# Substitutions in a minibinder against a Mycolicibacterium DUF861 protein

The binder covers a patch of strands and loops on a DUF861 domain-containing protein from Mycolicibacterium. This surface mixes nonpolar side chains and exposed backbone with several acidic residues.

Target sequence: MNSLICMTTLLASANDVTFDLADYDSGNGIPPVKVGIQELEKVNSTTVGVWEVHPGVLVGVPDTEEVFIVISGDATITSAGDAEPIVVGPGSVIRLKVGQETRWDVRETVRKFWVHA

Starting binder, a helical design of 64 residues: QTKMQREVEKVKKEVDSYGPKVDKKVRKAYTVLMAGEGYTEKDLKNLQDAMKEFKKKEAKKNNQ

Modelled complex:
């Protein structure tokens, strides 16, 4: 006798996730900004989690495909090749493409739920 | 999957295997590597070095 009993799992309440914040240095004279990240679950090659960046500027070049939704905060995202910057806040759903340099100008701490595939 | 991504997955699994036992230096380096919008070789190296130092400290504690 034994079967795997599968039940709904609460992975987290995303607003309540806490982080060991670190200073992220984007380089090029940009002051460091506080960031945090926590993976919540992995299914095969897909991972999901929560990320947080405090007010300031973060610049990076994504090396995974990502879709995210903003849980809270206020920022402007500028990606290389895009015609216009994108203002994001709670409910914004964004796709980041591998290789496109992306600048975050964070006005209020952003918390996002992300999916990496 | 790139060589960089494979190396990051390798060190991530190693960090995860120690769980809450890792020291603050490892936790900070992990956050820097994983929370950027892209992996850099500098951040990967910093985490690898922090793990090496941590593992040395853990080995010495267990021998004493």
């Amino acid at each position: 006798m034994n079967s795997l009993i599968c039940m709904t799992t609460l992975l987290a309440s995303a607003n309540d996730v806490t982080f060991d914040l670190a200073d992220y240095d984007s380089g090029n004279g940009i002051p460091p900004v506080k960031v945090g990240i926590q993976e919540l679950e992995k299914v095969n090659s897909t991972t999901v989690g929560v990320w947080e960046v405090h007010p300031g500027v973060l610049v990076g070049v994504p090396d995974t495909e990502e879709v995210f939704i903003v849980i809270s905060g206020d920022a402007t995202i500028t990606s290389a090749g895009d015609a216009e910057p994108i203002v994001v806040g709670p409910g914004s759903v964004i796709r980041l493409k591998v290789g496109q340099e992306t600048r975050w100008d964070v006005r209020e701490t952003v918390r996002k739920f992300w999916v990496h595939a | 999957q790139t060589k960089m991504q494979r190396e990051v997955e390798k060190v991530k699994k190693e960090v995860d295997s120690y769980g809450p036992k890792v020291d603050k230096k490892v936790r900070k380096a992990y956050t820097v590597l994983m929370a950027g919008e892209g992996y850099t070789e500098k951040d990967l190296k910093n985490l690898q070095d922090a793990m090496k130092e941590f593992k040395k400290k853990e080995a010495k504690k267990n021998n004493q």

The binder's second helix lies across the target's Ala22, Tyr24, Val35 and Ile37, and the loop after it runs along target residues Gly60 to Asp63. Nearby, the target's Asp20 and Glu39 form salt bridges with the binder.

All structures and changes in binding here come from computation, not from measurement. Each trial makes one or two substitutions in the baseline, meaning the best binder so far, and is judged against it.

## Trial 1: V32M and A35M

In the binder's second helix, Val32 rests on the target's Tyr24. Ala35 packs against target Val35 and Ile37, and its backbone hydrogen-bonds to Trp51. Is the double methionine variant a predicted upgrade or downgrade?

Result: A large downgrade, with no reliable bound structure. The longer side chains may crowd the interface, though neither can be blamed individually.

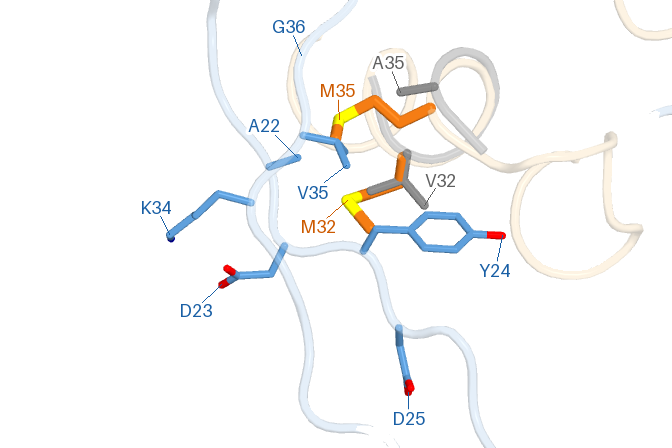
V32M and A35M overlaid on the baseline pose near target Tyr24 and Val35, with old side chains gray, new ones orange and target residues blue. Here and below, any dashes link polar atoms that lie close in one sampled model; the description keeps to bonds found in a majority of the models.

## Trial 2: Y39W

The binder's loop residue Tyr39 packs on the target's Asp63 and hydrogen-bonds to it through the backbone. Is Y39W predicted to bind more strongly than the baseline, or more weakly?

Result: Far more weakly. The variant finds no convincing placement, perhaps because the bulky indole fits poorly beside an aspartate.

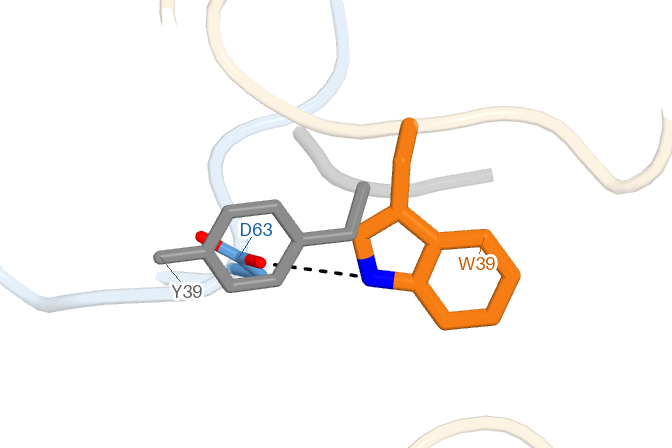
Y39W beside target Asp63.

## Trial 3: A35F

Suppose phenylalanine alone replaces the binder's Ala35, whose methyl group meets target Val35 and Ile37. What is expected to happen to binding?

Result: It would probably weaken sharply, and the complex cannot be modelled with confidence. A ring is likely too large where the binder's backbone comes close enough to bond with target Trp51.

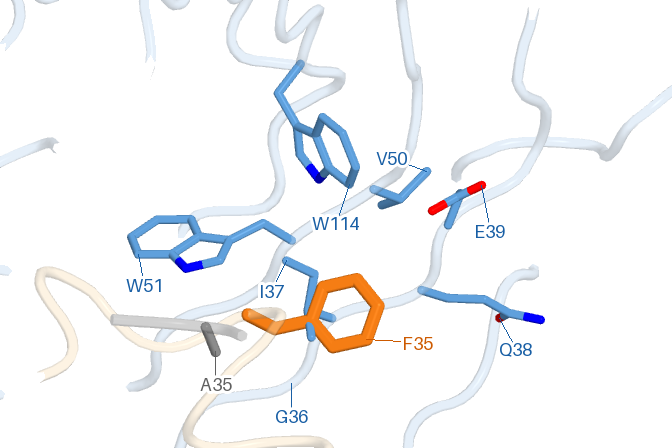
A35F overlaid on the baseline pose near target Ile37 and Trp51.

## Trial 4: R27I

Arg27, in the binder's second helix, forms a salt bridge with the target's Asp20. Is the predicted effect of R27I on affinity enhancing, neutral or detrimental?

Result: Strongly detrimental, and no dependable binding mode emerges. Isoleucine has neither the charge nor the reach of arginine, which suggests that the salt bridge matters.

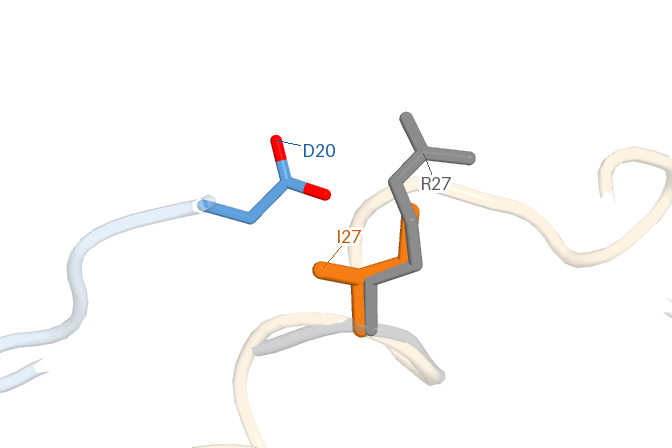
R27I overlaid on the baseline pose near target Asp20.

## Trial 5: M34L

The binder's Met34, late in the second helix, packs on the target's Ile37. Is M34L a predicted upgrade or downgrade?

Result: A steep downgrade that leaves the binder's position uncertain. Leucine is also hydrophobic, so shape is the likelier cause: its shorter, forked side chain may meet Ile37 poorly.

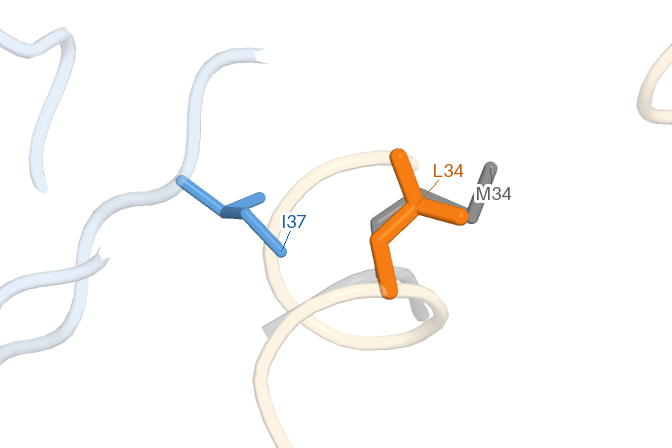
M34L beside target Ile37.

## Trial 6: Y39K

Lysine replaces the binder's Tyr39, the neutral aromatic residue lying against target Asp63. Does the prediction describe a stronger binder or a weaker one?

Result: A stronger binder, and Y39K enters the baseline. Lys39 still packs on Asp63 and now forms a salt bridge with it. A flexible, positively charged side chain plausibly suits this carboxylate better than a ring does.

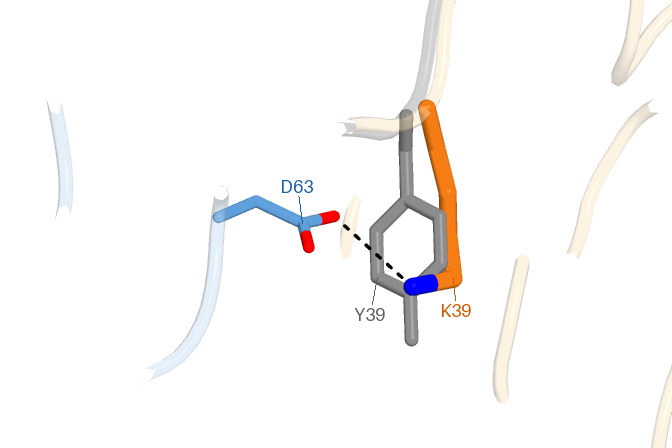
Y39K beside target Asp63.

## Trial 7: Q5R and A35K

Gln5, in the binder's first helix, only grazes target Asp63 in this baseline, while Ala35 sits against target Val35 and Ile37. Suppose both become positively charged. How is binding expected to respond?

Result: It would probably weaken greatly; no credible complex is found. Lysine may force bulk and charge into the space that rejects phenylalanine, but the effect of Q5R cannot be separated out.

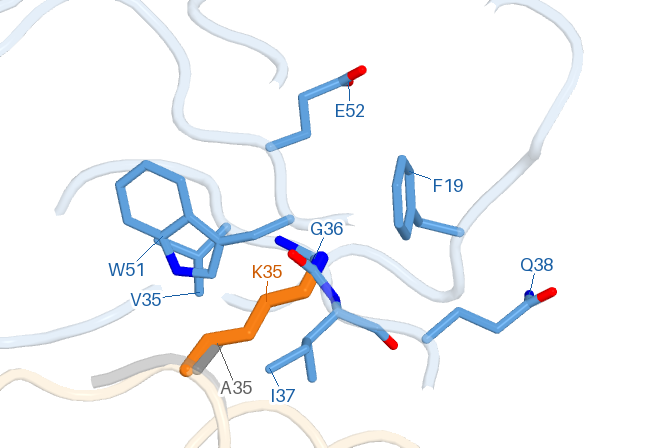
A35K overlaid on the baseline pose near target Val35, Ile37 and Trp51.

## Trial 8: K12Y

Lys12, in the binder's first helix, makes a salt bridge with the target's Glu39. How should the computed effect of K12Y be classified: enhancing, neutral or detrimental?

Result: Highly detrimental, with no trustworthy pose. Tyrosine can donate a hydrogen bond but cannot balance the glutamate's charge, a likely reason for the loss.

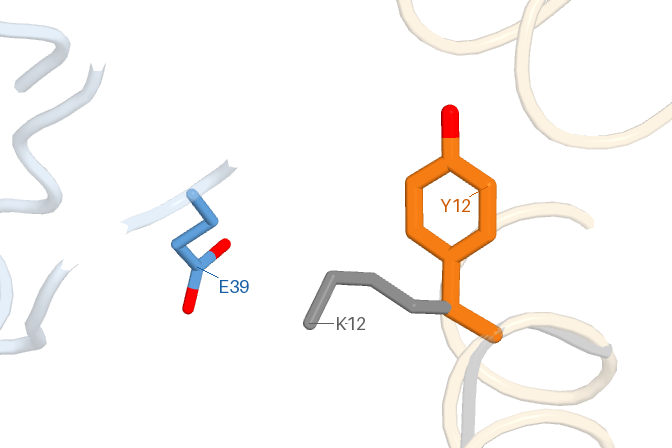
K12Y overlaid on the baseline pose near target Glu39.

## Trial 9: M34V

Valine now replaces the binder's Met34, which lies against target Ile37. For predicted binding, is this an upgrade or a downgrade?

Result: A major downgrade, and the docking is again uncertain. Valine may be too short to reach Ile37 well, and branching next to the backbone tends to disfavor a helix.

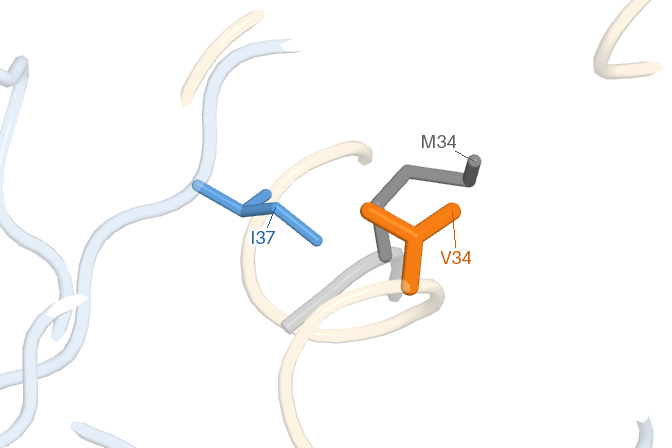
M34V beside target Ile37.

## Trial 10: M34F and G38Q

The binder's Met34 packs on target Ile37, while loop residue Gly38 only brushes target Tyr24, Val61, Pro62 and Asp63. With phenylalanine and glutamine in their places, is the modelled binder stronger or weaker?

Result: Stronger, and both substitutions are carried forward. Phe34 keeps the Ile37 contact, and Gln38 packs on Val61. Broader packing may explain the gain, though neither substitution is tested alone.

Other contacts shift too. The binder's Glu37 gains packing on target Pro62, moves its backbone hydrogen bond from Val61 to Asp63, and loses a salt bridge with Lys112. Binder Val32 leaves target Tyr24, and binder Asp16 approaches the similarly charged target Glu39.

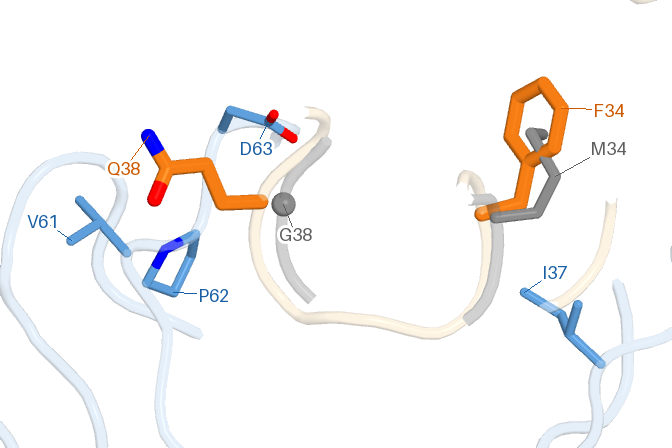
M34F and G38Q with target Ile37, Val61, Pro62 and Asp63.

## Trial 11: N46D

Asn46, in the binder's third helix, makes no lasting contact with the target. Suppose it becomes aspartate. What happens to predicted binding?

Result: It weakens sharply. Asp46 has no stable target contact either, so the contacts do not explain this outcome. Added negative charge might be unwelcome opposite an acidic surface, or might disturb the binder itself.

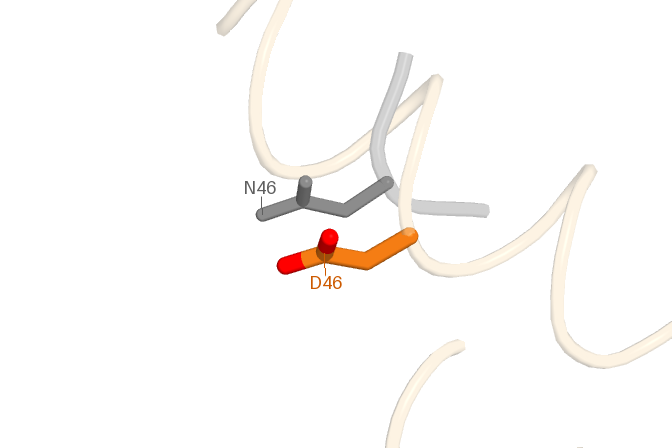
N46D, with no target residue near enough to draw.

## Trial 12: K39H

The binder's Lys39 has a salt bridge and a backbone hydrogen bond with target Asp63, and also hydrogen-bonds to Thr64. Is K39H expected to be enhancing, neutral or detrimental?

Result: Severely detrimental. His39 packs on Asp63 and hydrogen-bonds to it, but the salt bridge and the Thr64 bond disappear. The binder's Glu37 regains target Lys112 while losing Pro62, Asp63 and Trp104, and binder Gln38 gains a hydrogen bond to the Val61 backbone. A mostly neutral histidine seems a poor replacement for lysine's charge.

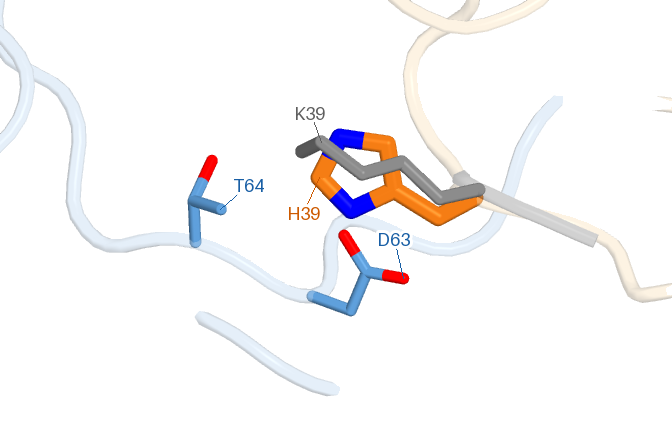
K39H beside target Asp63 and Thr64.

## Trial 13: T31I

Thr31, in the binder's second helix, packs against the target's Ala22, Val35 and Gly36. Does T31I give a predicted upgrade or downgrade?

Result: A large downgrade, without a well-defined bound structure. Isoleucine is branched like threonine but is larger and lacks the hydroxyl, so it may overfill a shallow site.

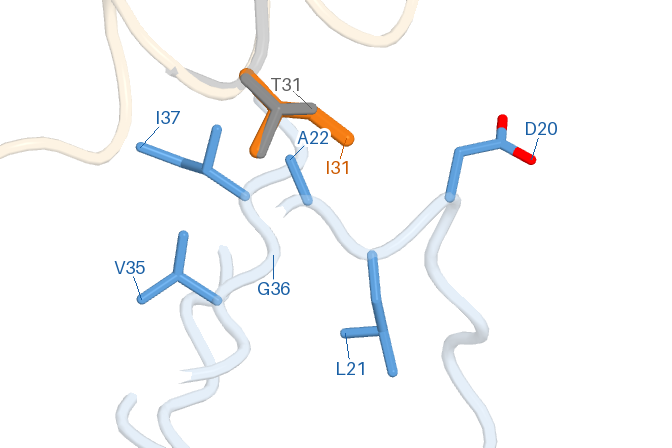
T31I overlaid on the baseline pose near target Ala22, Val35 and Gly36.

## Trial 14: K39Y

This substitution restores the binder's original tyrosine in place of Lys39, which bonds to target Asp63 and Thr64. Is the variant predicted to be a stronger binder than the baseline, or a weaker one?

Result: A much weaker one, with no confidently placed complex. Tyrosine is tolerated in the starting design, but lysine beats it in both settings, which supports the value of a positive charge beside Asp63.

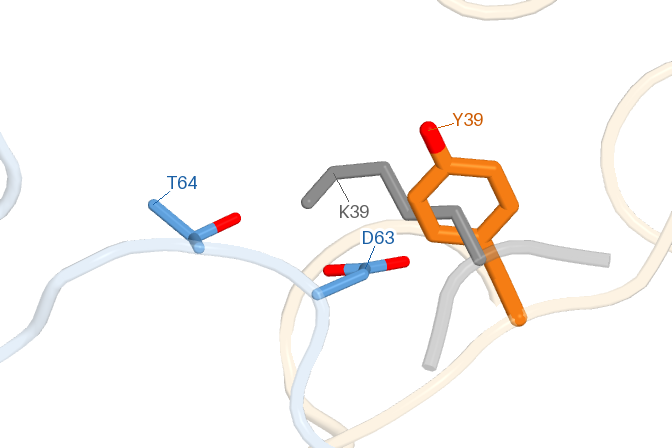
K39Y overlaid on the baseline pose near target Asp63 and Thr64.

## Trial 15: T31L

Suppose leucine replaces the binder's Thr31, against target Ala22, Val35 and Gly36. What would binding be expected to do?

Result: It would probably fall steeply, and the binding mode is unresolved. Two differently branched hydrophobic residues have now lost here, suggesting a need for threonine's small size, its hydroxyl, or both.

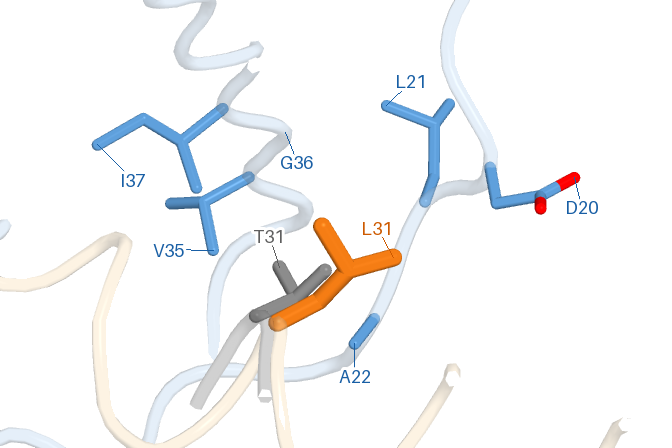
T31L near target Ala22, Val35 and Gly36.

## Trial 16: A35H

Histidine replaces the binder's Ala35, which packs on target Val35 and Ile37 and bonds through its backbone to Trp51. Is the modelled effect on affinity enhancing, neutral or detrimental?

Result: Strongly detrimental; the binder has no reliable placement. Every variant with a larger residue here fares badly, whether nonpolar, polar or charged, which points to a lack of room.

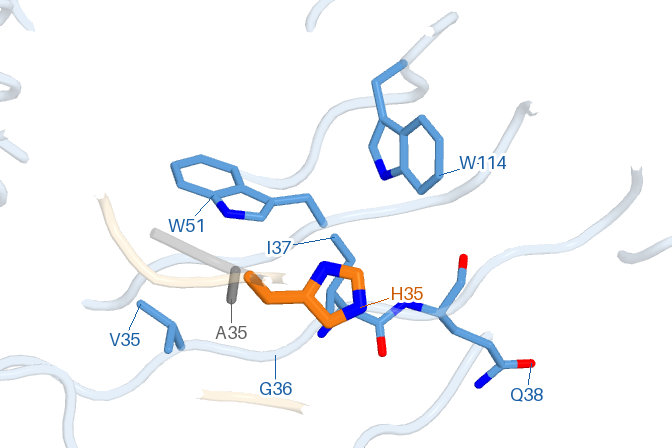
A35H overlaid on the baseline pose near target Val35, Ile37 and Trp51.

## Trial 17: E37D

The binder's loop residue Glu37 packs on target Leu58, Gly60 and Pro62, and hydrogen-bonds to Trp104 and, backbone to backbone, to Asp63. It also lies near the like charge of target Glu66. Is E37D a predicted upgrade or downgrade?

Result: A severe downgrade, with no convincing complex. The shorter aspartate may give up glutamate's favorable contacts while keeping a negative charge near Glu66.

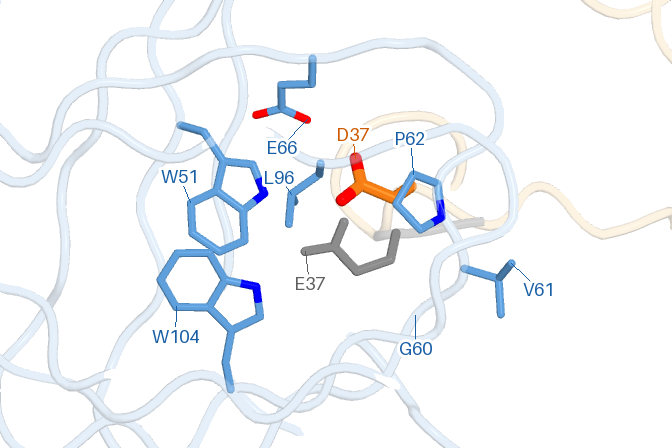
E37D among target Gly60, Pro62, Glu66 and Trp104.

## Trial 18: E37G

Glycine removes the binder's Glu37 side chain altogether, including its packing, its bond to target Trp104 and its charge near target Glu66. Is the predicted binder stronger or weaker?

Result: Far stronger, and E37G is kept. Gly37 only skims target Val61, Pro62 and Asp63. Elsewhere, the binder's Lys24 and Lys28 gain packing on target Asp20, and Thr31 on target Ile37, while Lys39 loses its backbone bond to Asp63. Relief from charge repulsion and a more flexible loop may let the helix settle better. Aspartate would offer neither benefit.

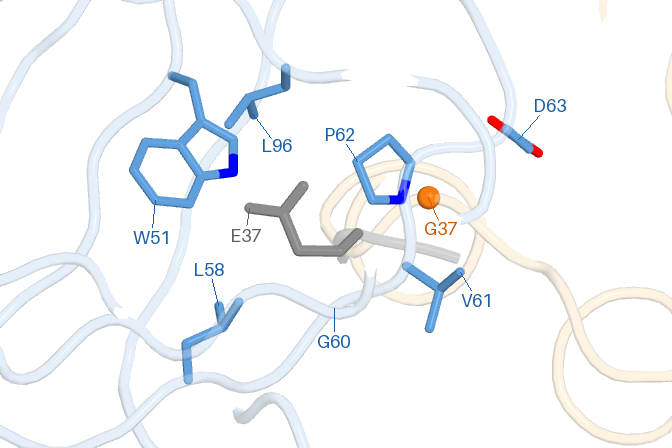
E37G near target Val61, Pro62 and Asp63.

## The resulting design

The best design carries M34F, E37G, G38Q and Y39K. Its interface is modelled with confidence, and its predicted binding is far better than that of the starting binder.

Final sequence: QTKMQREVEKVKKEVDSYGPKVDKKVRKAYTVLFAGGQKTEKDLKNLQDAMKEFKKKEAKKNNQ

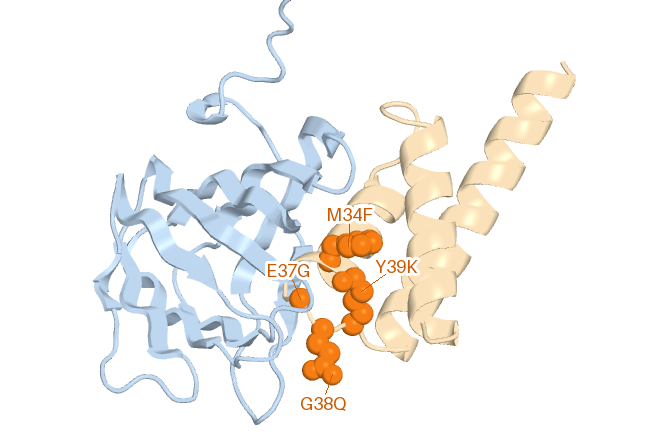
The whole final complex, with the target pale blue, the binder pale orange and side chains that differ from the start as orange spheres.

## What this target wants from a binder

The predictions favor positive charges facing the target's acidic residues: binder Lys12 with Glu39, Arg27 with Asp20, and Lys39 with Asp63. Each neutral replacement tried for these residues is strongly unfavorable.

At the center, they favor small side chains: binder Thr31 against the target's Ala22 and Val35 to Ile37, and binder Ala35 against target Val35, with its backbone bonded to Trp51. Beside them, binder Tyr30 and Phe34 cover target Ile37. Position 34 accepts methionine or phenylalanine, the latter tested only with G38Q, and rejects leucine and valine.

In the binder's loop, the predictions favor glycine at 37, flanked by Gly36 and Gln38, which both form backbone hydrogen bonds with target Val61. They argue against extra bulk at binder positions 31 and 35, rings at 39, an acidic side chain at 37 and, for reasons that remain unclear, aspartate at 46.